The target is a bacterial protein containing a (2Fe-2S) ferredoxin domain, a fold associated with iron-sulfur clusters. Its site spans the face of a helix and the strands and loops beside it.

Target sequence: MSVQFCIGGCCTRAGAREAYEALLDSLKEAGALGKVSVVPVDCVDMCSDAPVLRQLPDRKWARRVSPAWAARLGRDLAKDRRAR

The starting design is a 94-residue minibinder: GVSEDEAIRIAEDFNRAMHENVKTKKSAELMFKAMDEAAELFKKGDYKGIEKIYKEAGFDPKKGRAHTAMLAVYPSAMVNEFYKLHILQIVKNQ

The two are predicted to dock like this:
Amino acid sequence: MSVQFCIGGCCTRAGAREAYEALLDSLKEAGALGKVSVVPVDCVDMCSDAPVLRQLPDRKWARRVSPAWAARLGRDLAKDRRAR
Amino acid sequence: GVSEDEAIRIAEDFNRAMHENVKTKKSAELMFKAMDEAAELFKKGDYKGIEKIYKEAGFDPKKGRAHTAMLAVYPSAMVNEFYKLHILQIVKNQ
Repeated sequence: MSVQFCIGGCCTRAGAREAYEALLDSLKEAGALGKVSVVPVDCVDMCSDAPVLRQLPDRKWARRVSPAWAARLGRDLAKDRRAR
Repeated sequence: GVSEDEAIRIAEDFNRAMHENVKTKKSAELMFKAMDEAAELFKKGDYKGIEKIYKEAGFDPKKGRAHTAMLAVYPSAMVNEFYKLHILQIVKNQ
């Protein structure tokens, strides 16, 4: 499971840093920071929907990602991964 | 070119290598210096220098794959900044 997190200029101006940090923090709190790959990627031409991220392998985009939504995503992703 | 599936695997390999090699605030600081230096070497095409810099900073990649991942995900200062935020999170409670 990987999350591609857009950090291009428009996403950053729309709050991508805060949402990215919230995702990482929730993954760390759940012991999953390193079991779920979080990859910063440059602009993906979705500025009207910023901030955006994409989950892989299903390639489904999440749009207008808030820090609270990103934190919830991190907790949900951690439940899907076995901690061994 | 690199296929999208290969780029995804390379990014996952880089993420794993980052977590395996950055353990302390000191190693994080060394990695930050390496990332800045590697950016300048990348502009010059000095890929052996990049490999040496990361190895000296405690990043011990599998040959080829980790080197390729560093080249594939190292295109901009903003991407570098966000990788540094990730590294800071790794060592936050140390």

On the target, the helix presents Arg17, Tyr20, Glu21, Leu24, Asp25 and Lys28, with Ile7, Leu33 and Pro40 nearby. The binder's fifth helix lies along this face, while its first helix crosses the strands toward target Arg54 and Arg59. All structures and outcomes here are computed by a prediction model, and none is measured.

The first design changes His19 to Asn and Gln89 to Glu, and the predicted outcome for engagement of the target is a large loss. In the starting design, binder His19 rests against target Leu33 and Gly34. Binder Gln89 lies among target Leu24, Asp25, Lys28 and Leu33, donating a hydrogen bond to Asp25. Asn is shorter than His, and charged Glu cannot donate that bond, but the model finds no reliable placement for the variant, so neither explanation can be checked.

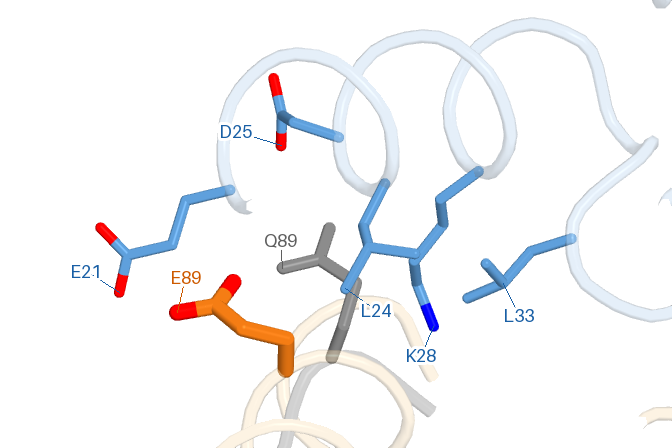
Gln89 to Glu overlaid on the earlier pose near target Leu24, Asp25 and Lys28, with the old side chain gray, the new one orange and target residues blue. The close-ups each come from a single predicted structure, whose polar contacts are dashed; the discussion ignores those that don't recur across predictions.

The variant with Glu4 to Asn and Tyr83 to Met is predicted to bind the target far worse. Binder Glu4 forms salt bridges with target Arg54 and Arg59, which neutral Asn cannot do, and binder Tyr83 leans on target Pro40. With no dependable pose, the cost cannot be divided between the lost charge and the lost ring.

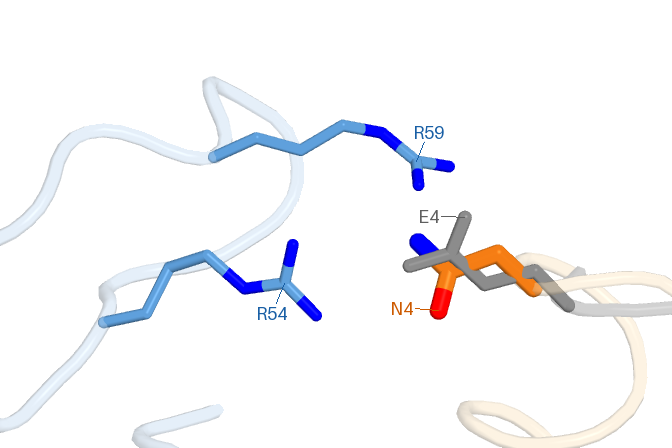
Glu4 to Asn overlaid on the earlier pose, with target Arg54 and Arg59.

Changing Ile90 to Gln and Lys92 to Trp is predicted to make the binder hold the target much less well. Binder Ile90 has a backbone hydrogen bond with target Lys28, and binder Lys92, just past the fifth helix, pairs with target Asp25. Trp cannot keep that salt bridge, which may contribute, though the variant's position is too uncertain to tell.

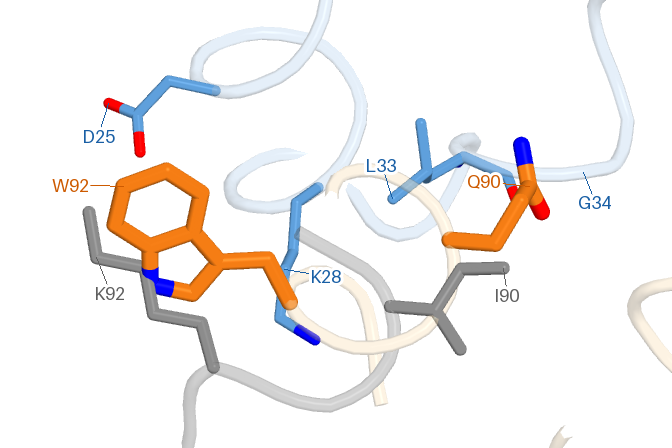
Lys92 to Trp and Ile90 to Gln overlaid on the earlier pose, near target Asp25, Lys28 and Leu33.

Per the model, binding after Glu12 to Leu and Glu81 to Asp moves sharply downward. Binder Glu12, on the first helix, hydrogen-bonds to target Ser2, and a Leu side chain has no polar group to replace it. Binder Glu81 makes no lasting contact. The resulting complex is too poorly defined to show new contacts.

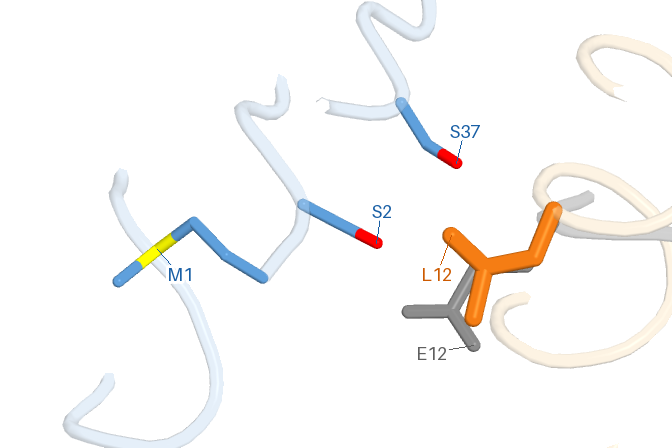
Glu12 to Leu overlaid on the earlier pose, near target Met1, Ser2 and Ser37.

In simulations, the variant with Leu71 to Met and Gln89 to Arg binds far less favorably than the best design so far. Binder Leu71, in the fourth helix, has no regular contact with the target. Arg89 brings a longer, positive side chain to a spot flanked by both target Asp25 and Lys28. No trustworthy pose emerges, leaving the cause open.

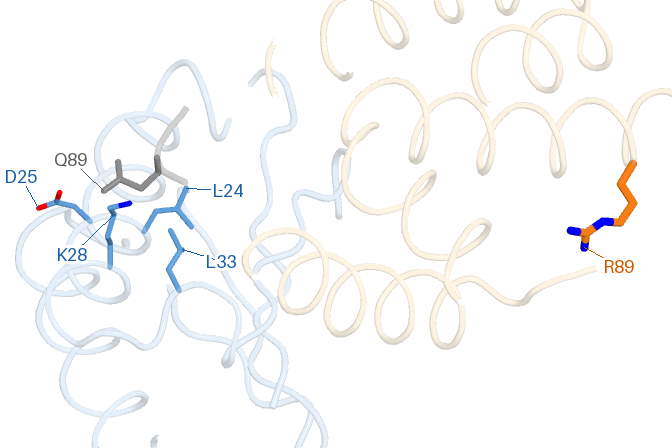
Gln89 to Arg overlaid on the earlier pose, near target Leu24, Asp25, Lys28 and Leu33.

The expected outcome of Glu12 to Asp with Phe82 to Asp is a large loss of binding. Binder Phe82 sits among target Ile7, Arg17, Tyr20 and Pro40, a largely nonpolar pocket where burying a carboxylate is likely to be costly. Asp12 has less reach toward target Ser2 than Glu. Both are inferences, since the model cannot place this variant securely.

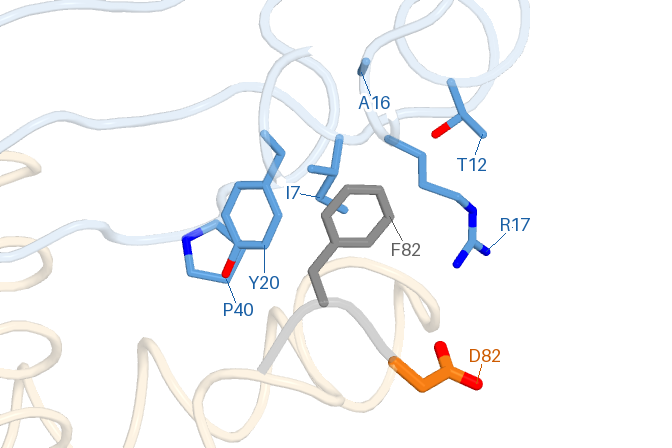
Phe82 to Asp overlaid on the earlier pose, among target Ile7, Arg17, Tyr20 and Pro40.

The design with Glu12 to Ser and Gln89 to Ser is computed to bind much worse. Both side chains stay polar but shrink, so binder Ser12 may fall short of target Ser2, and binder Ser89 may leave target Leu24 and Leu33 uncovered. There is no firm pose to confirm either.

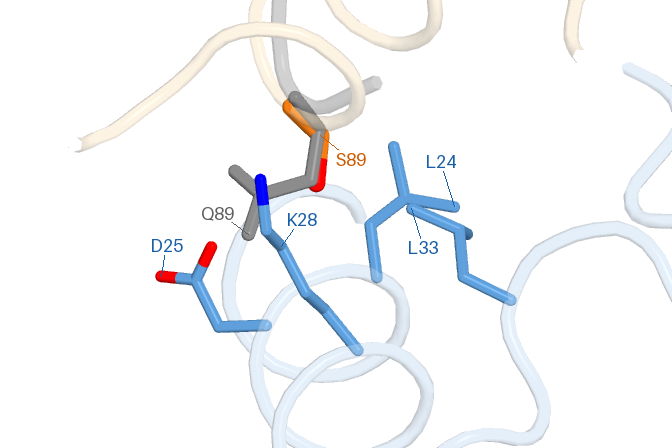
Gln89 to Ser, with target Leu24, Asp25, Lys28 and Leu33.

Changing Lys63 to Leu and His86 to Gln is predicted to make the binder hold the target far better. Binder His86 simply rests against target Leu24 and Leu33. Gln86 keeps the Leu24 contact and hydrogen-bonds to target Tyr20 and the backbone of Val38, so its flexible amide seems to satisfy polar groups that the ring does not. Binder position 63 stays off the interface, although an indirect contribution cannot be excluded.

The surrounding contacts shift too. Binder Ile8 gains target Gln4 and binder Tyr74 gains target Val41 and Asp42, while binder Ala11, Ser76 and Met78 loosen their contacts. Both changes are carried forward in the new best design so far.

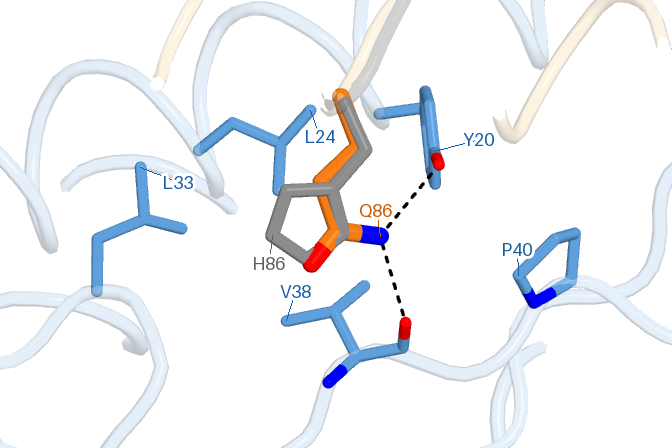
His86 to Gln, with target Tyr20, Leu24, Leu33 and Val38.

Per the model, binding after Glu4 to Met and Gln89 to Arg moves downward from this new baseline. Binder Met4 only grazes the target, giving up the salt bridge to Arg54. Binder Arg89 forms salt bridges with target Glu21 and Asp25 but leaves Leu33. Meanwhile binder Lys92 loses its own bridge to Asp25, and binder Ile90 its backbone bond with target Lys28. The new charge pairs may merely displace existing interactions.

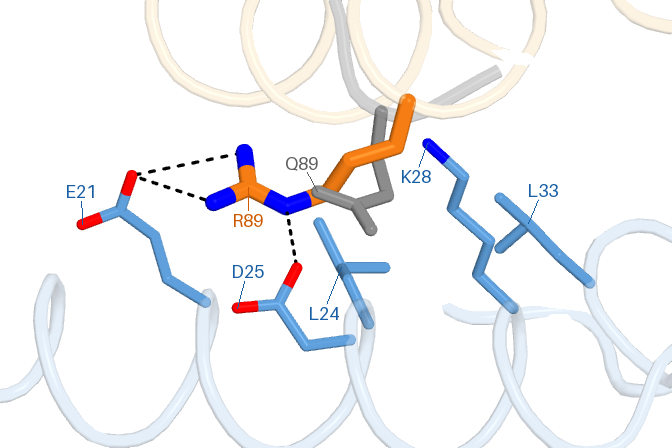
Gln89 to Arg, with target Glu21, Leu24, Asp25 and Lys28.

In simulations, the variant with His19 to Phe and Phe82 to Trp binds about as favorably as the best design so far, and it is not kept. Binder Phe19 covers target Leu33 and Gly34 just as His does. Binder Trp82 retains the pocket contacts and also reaches target Ala16. Both positions appear to accept another aromatic ring, though small gains and losses elsewhere accompany the swap.

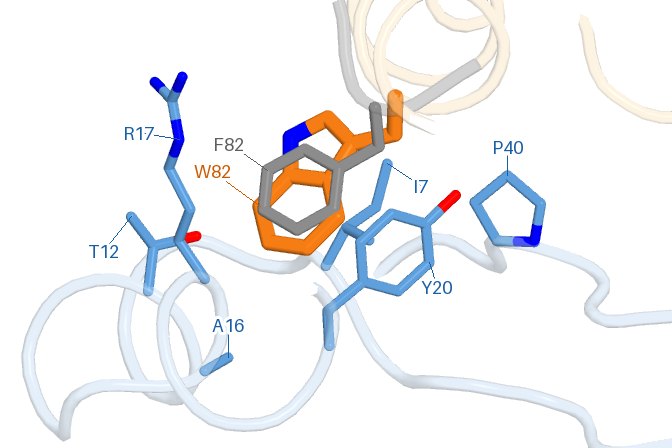
Phe82 to Trp, among target Ile7, Ala16, Arg17, Tyr20 and Pro40.

The predicted outcome of Leu85 to Asp with Gln89 to Tyr is essentially no change, and neither is carried forward. Binder Leu85 lies against target Arg17 and Tyr20. Asp85 stays on Tyr20 and forms a salt bridge with Arg17, but it also approaches the negative target Glu21. Binder Tyr89 lies along target Glu21, Leu24 and Asp25, losing the hydrogen bonds of Gln and its Leu33 contact. The gains and costs plausibly cancel.

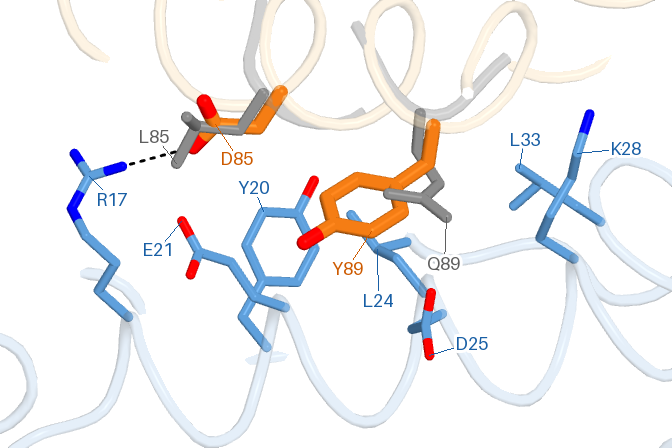
Gln89 to Tyr and Leu85 to Asp, with target Arg17, Tyr20, Glu21, Leu24 and Asp25.

The variant with Phe82 to Asp and Gln89 to Lys is expected to bind far worse. Binder Asp82 pairs with target Arg17 and still touches Tyr20, but it abandons Ile7 and Pro40. Binder Lys89 pairs with target Asp25 and keeps Leu24 while letting go of Lys28 and Leu33. Binder His19 also comes away from target Leu33 and Gly34. The new salt bridges apparently do not repay the lost nonpolar contact.

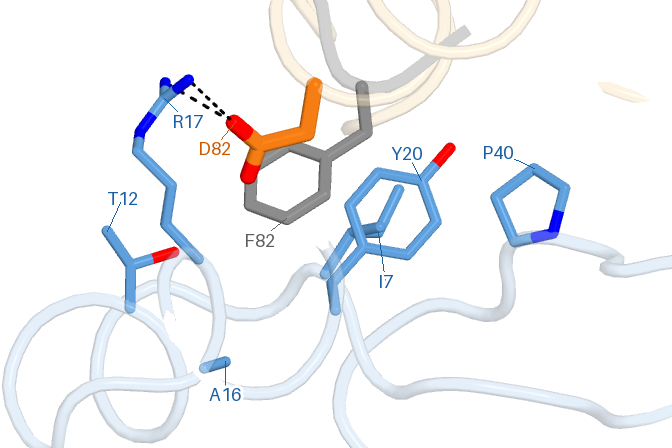
Phe82 to Asp, with target Ile7, Arg17, Tyr20 and Pro40.

Changing Val79 to Asn and Ile90 to Val is expected to weaken the binder's hold on the target. Binder Val79, early in the fifth helix, touches target Ile7, whereas polar Asn79 makes no persistent contact. Binder Val90 keeps the backbone bond with target Lys28 and adds contact with Leu33. The loss at Ile7 is therefore the likelier cause, though the changes are not tested separately.

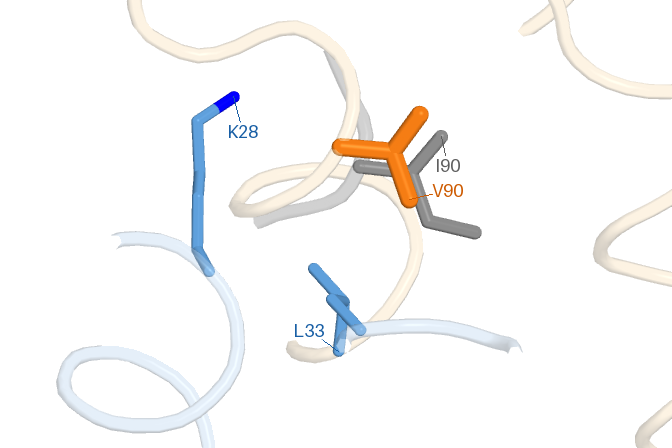
Ile90 to Val, with target Lys28 and Leu33.

Per the model, binding after His19 to Val and Phe82 to Ile moves steeply downward. Binder Val19 hardly reaches target Leu33 and Gly34. Binder Ile82 holds target Ile7 and Pro40 but loses Arg17 and Tyr20, including the backbone hydrogen bond with Tyr20. Binder Leu85 leaves Tyr20 too, and binder Val79 leaves Ile7. Being hydrophobic does not seem to be enough: side chains branched next to the backbone may fit these spots poorly, and they are less suited to helices.

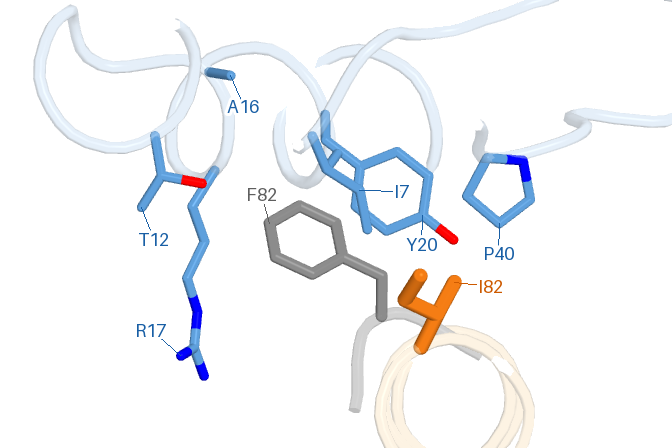
Phe82 to Ile, with target Ile7, Arg17, Tyr20 and Pro40.

In simulations, the variant with Met78 to Leu and Phe82 to Ala binds about as favorably as the best design so far, which stays in place. Despite its size, binder Ala82 keeps target Ile7, Tyr20 and Pro40, along with the backbone bond to Tyr20. Binder Leu78 meets target Gly8, where Met only brushes Ile7 and Thr12, and binder Val79 shifts from Ile7 to target Val41 and Asp42. A ring at position 82 is thus dispensable, at least alongside Leu78. What the tolerated residues share is contact with both Tyr20 and the Ile7 and Pro40 side of the pocket.

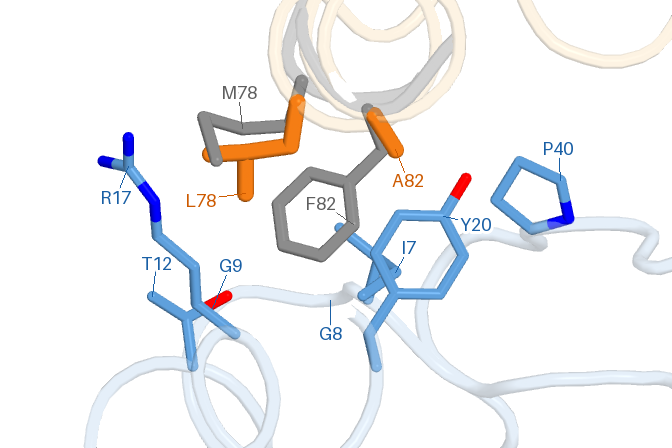
Phe82 to Ala and Met78 to Leu, with target Ile7, Gly8, Tyr20 and Pro40.

The predicted outcome of Phe32 to Ile with Gln89 to Glu is an improvement. Binder position 32, in the second helix, stays clear of the target. Binder Glu89 keeps the contacts of Gln with target Leu24, Asp25, Lys28 and Leu33, but trades the hydrogen bond to Asp25 for a close approach of like charges. Elsewhere, binder Val79 gains target Pro40 and Val41, binder Lys92 gains a backbone hydrogen bond with target Lys28, and binder Tyr74 loses target Asp42.

The contacts at position 89 do not explain the gain, which could reflect slightly different seating or repacking around Ile32. Glu89 also appears in the first design, with a different partner and background, so its effect alone is unknown. Both changes are carried forward in the new best design so far.

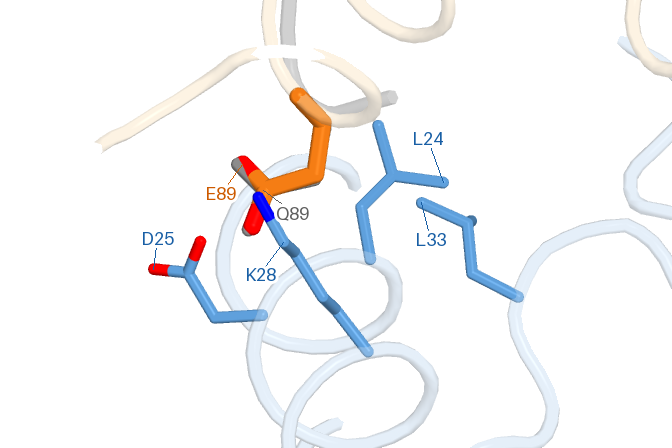
Gln89 to Glu, with target Leu24, Asp25, Lys28 and Leu33.

The variant with Glu4 to Ile and Asp5 to Tyr is predicted to bind worse. In the best design so far, binder Glu4 pairs with target Arg54 and binder Asp5 with target Arg59. Ile4 only skims Gln4 and Arg54 of the target, while Tyr5 lies against Arg59 and hydrogen-bonds to it. Neutral contacts seem a poor substitute for acids facing these arginines.

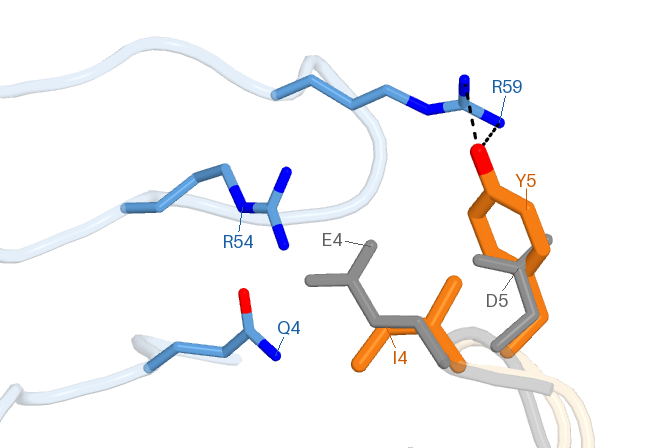
Glu4 to Ile and Asp5 to Tyr, with target Gln4, Arg54 and Arg59.

Changing His19 to Asn and Ala77 to Pro is predicted to make the binder hold the target less well. Binder Asn19 keeps target Gly34 but no longer reaches Leu33, and binder Lys92 loses its backbone bond with target Lys28. Binder position 77 has no sustained target contact as either residue, though proline could alter the start of the fifth helix.

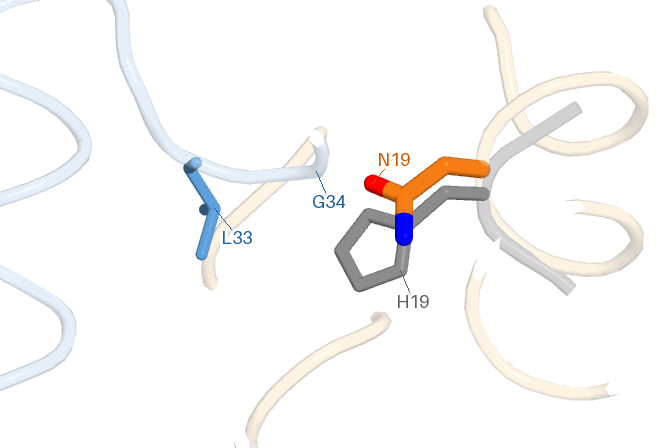
His19 to Asn, with target Leu33 and Gly34.

Per the model, binding after His19 to Asn and Ser27 to Gln moves downward. Binder position 27, in the second helix, is off the interface before and after. Binder Asn19 again loses target Leu33, and the bond between binder Lys92 and target Lys28 again disappears. The same losses with different partner changes point to Asn19, probably too small to cover Leu33.

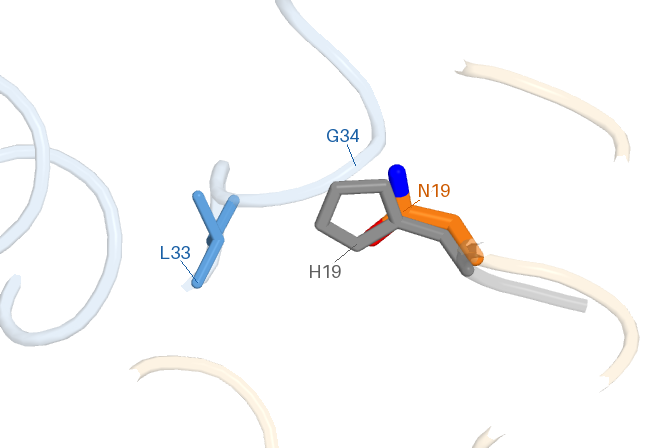
His19 to Asn, beside target Leu33 and Gly34.

The best design overall carries Phe32 to Ile, Lys63 to Leu, His86 to Gln and Gln89 to Glu. It is predicted to bind far better than the starting design, with a confidently modelled interface.

Final sequence: GVSEDEAIRIAEDFNRAMHENVKTKKSAELMIKAMDEAAELFKKGDYKGIEKIYKEAGFDPKLGRAHTAMLAVYPSAMVNEFYKLQILEIVKNQ

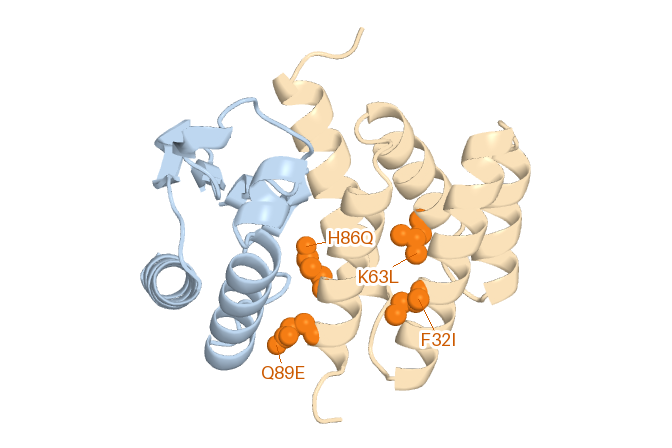
The whole final complex, with the target pale blue, the binder pale orange and side chains that differ from the start shown as orange spheres.

Against this target, the predictions favor a binder whose fifth helix sits closely around target Tyr20. They favor Gln at binder position 86, bonding to Tyr20 and the Val38 backbone, although its large predicted gain comes together with Leu63. Binder position 82 does best with a nonpolar residue that meets target Ile7, Tyr20 and Pro40 at once: Phe, Trp or, alongside Leu78, Ala. Nonpolar binder Val79 and the ring of binder Tyr83 extend this patch. At binder position 89, Glu or Gln spans target Leu24 and Leu33, with Tyr tolerated alongside Asp85, and binder Lys92 supplies the positive partner for target Asp25.

On the binder's first helix, the predictions favor acids at positions 4 and 5 facing target Arg54 and Arg59, and a ring, His or Phe, at 19 over target Leu33. Binder Glu12 keeps a hydrogen bond to target Ser2, though its replacements are tested only in the starting design. The predictions disfavor designs with Asp or Ile at binder position 82, Asn or Val at 19, Asn at 79, Arg or Lys at 89, or no acid at 4, and new salt bridges that come at the cost of nonpolar contact. Because every design pairs its changes, each of these preferences remains an inference.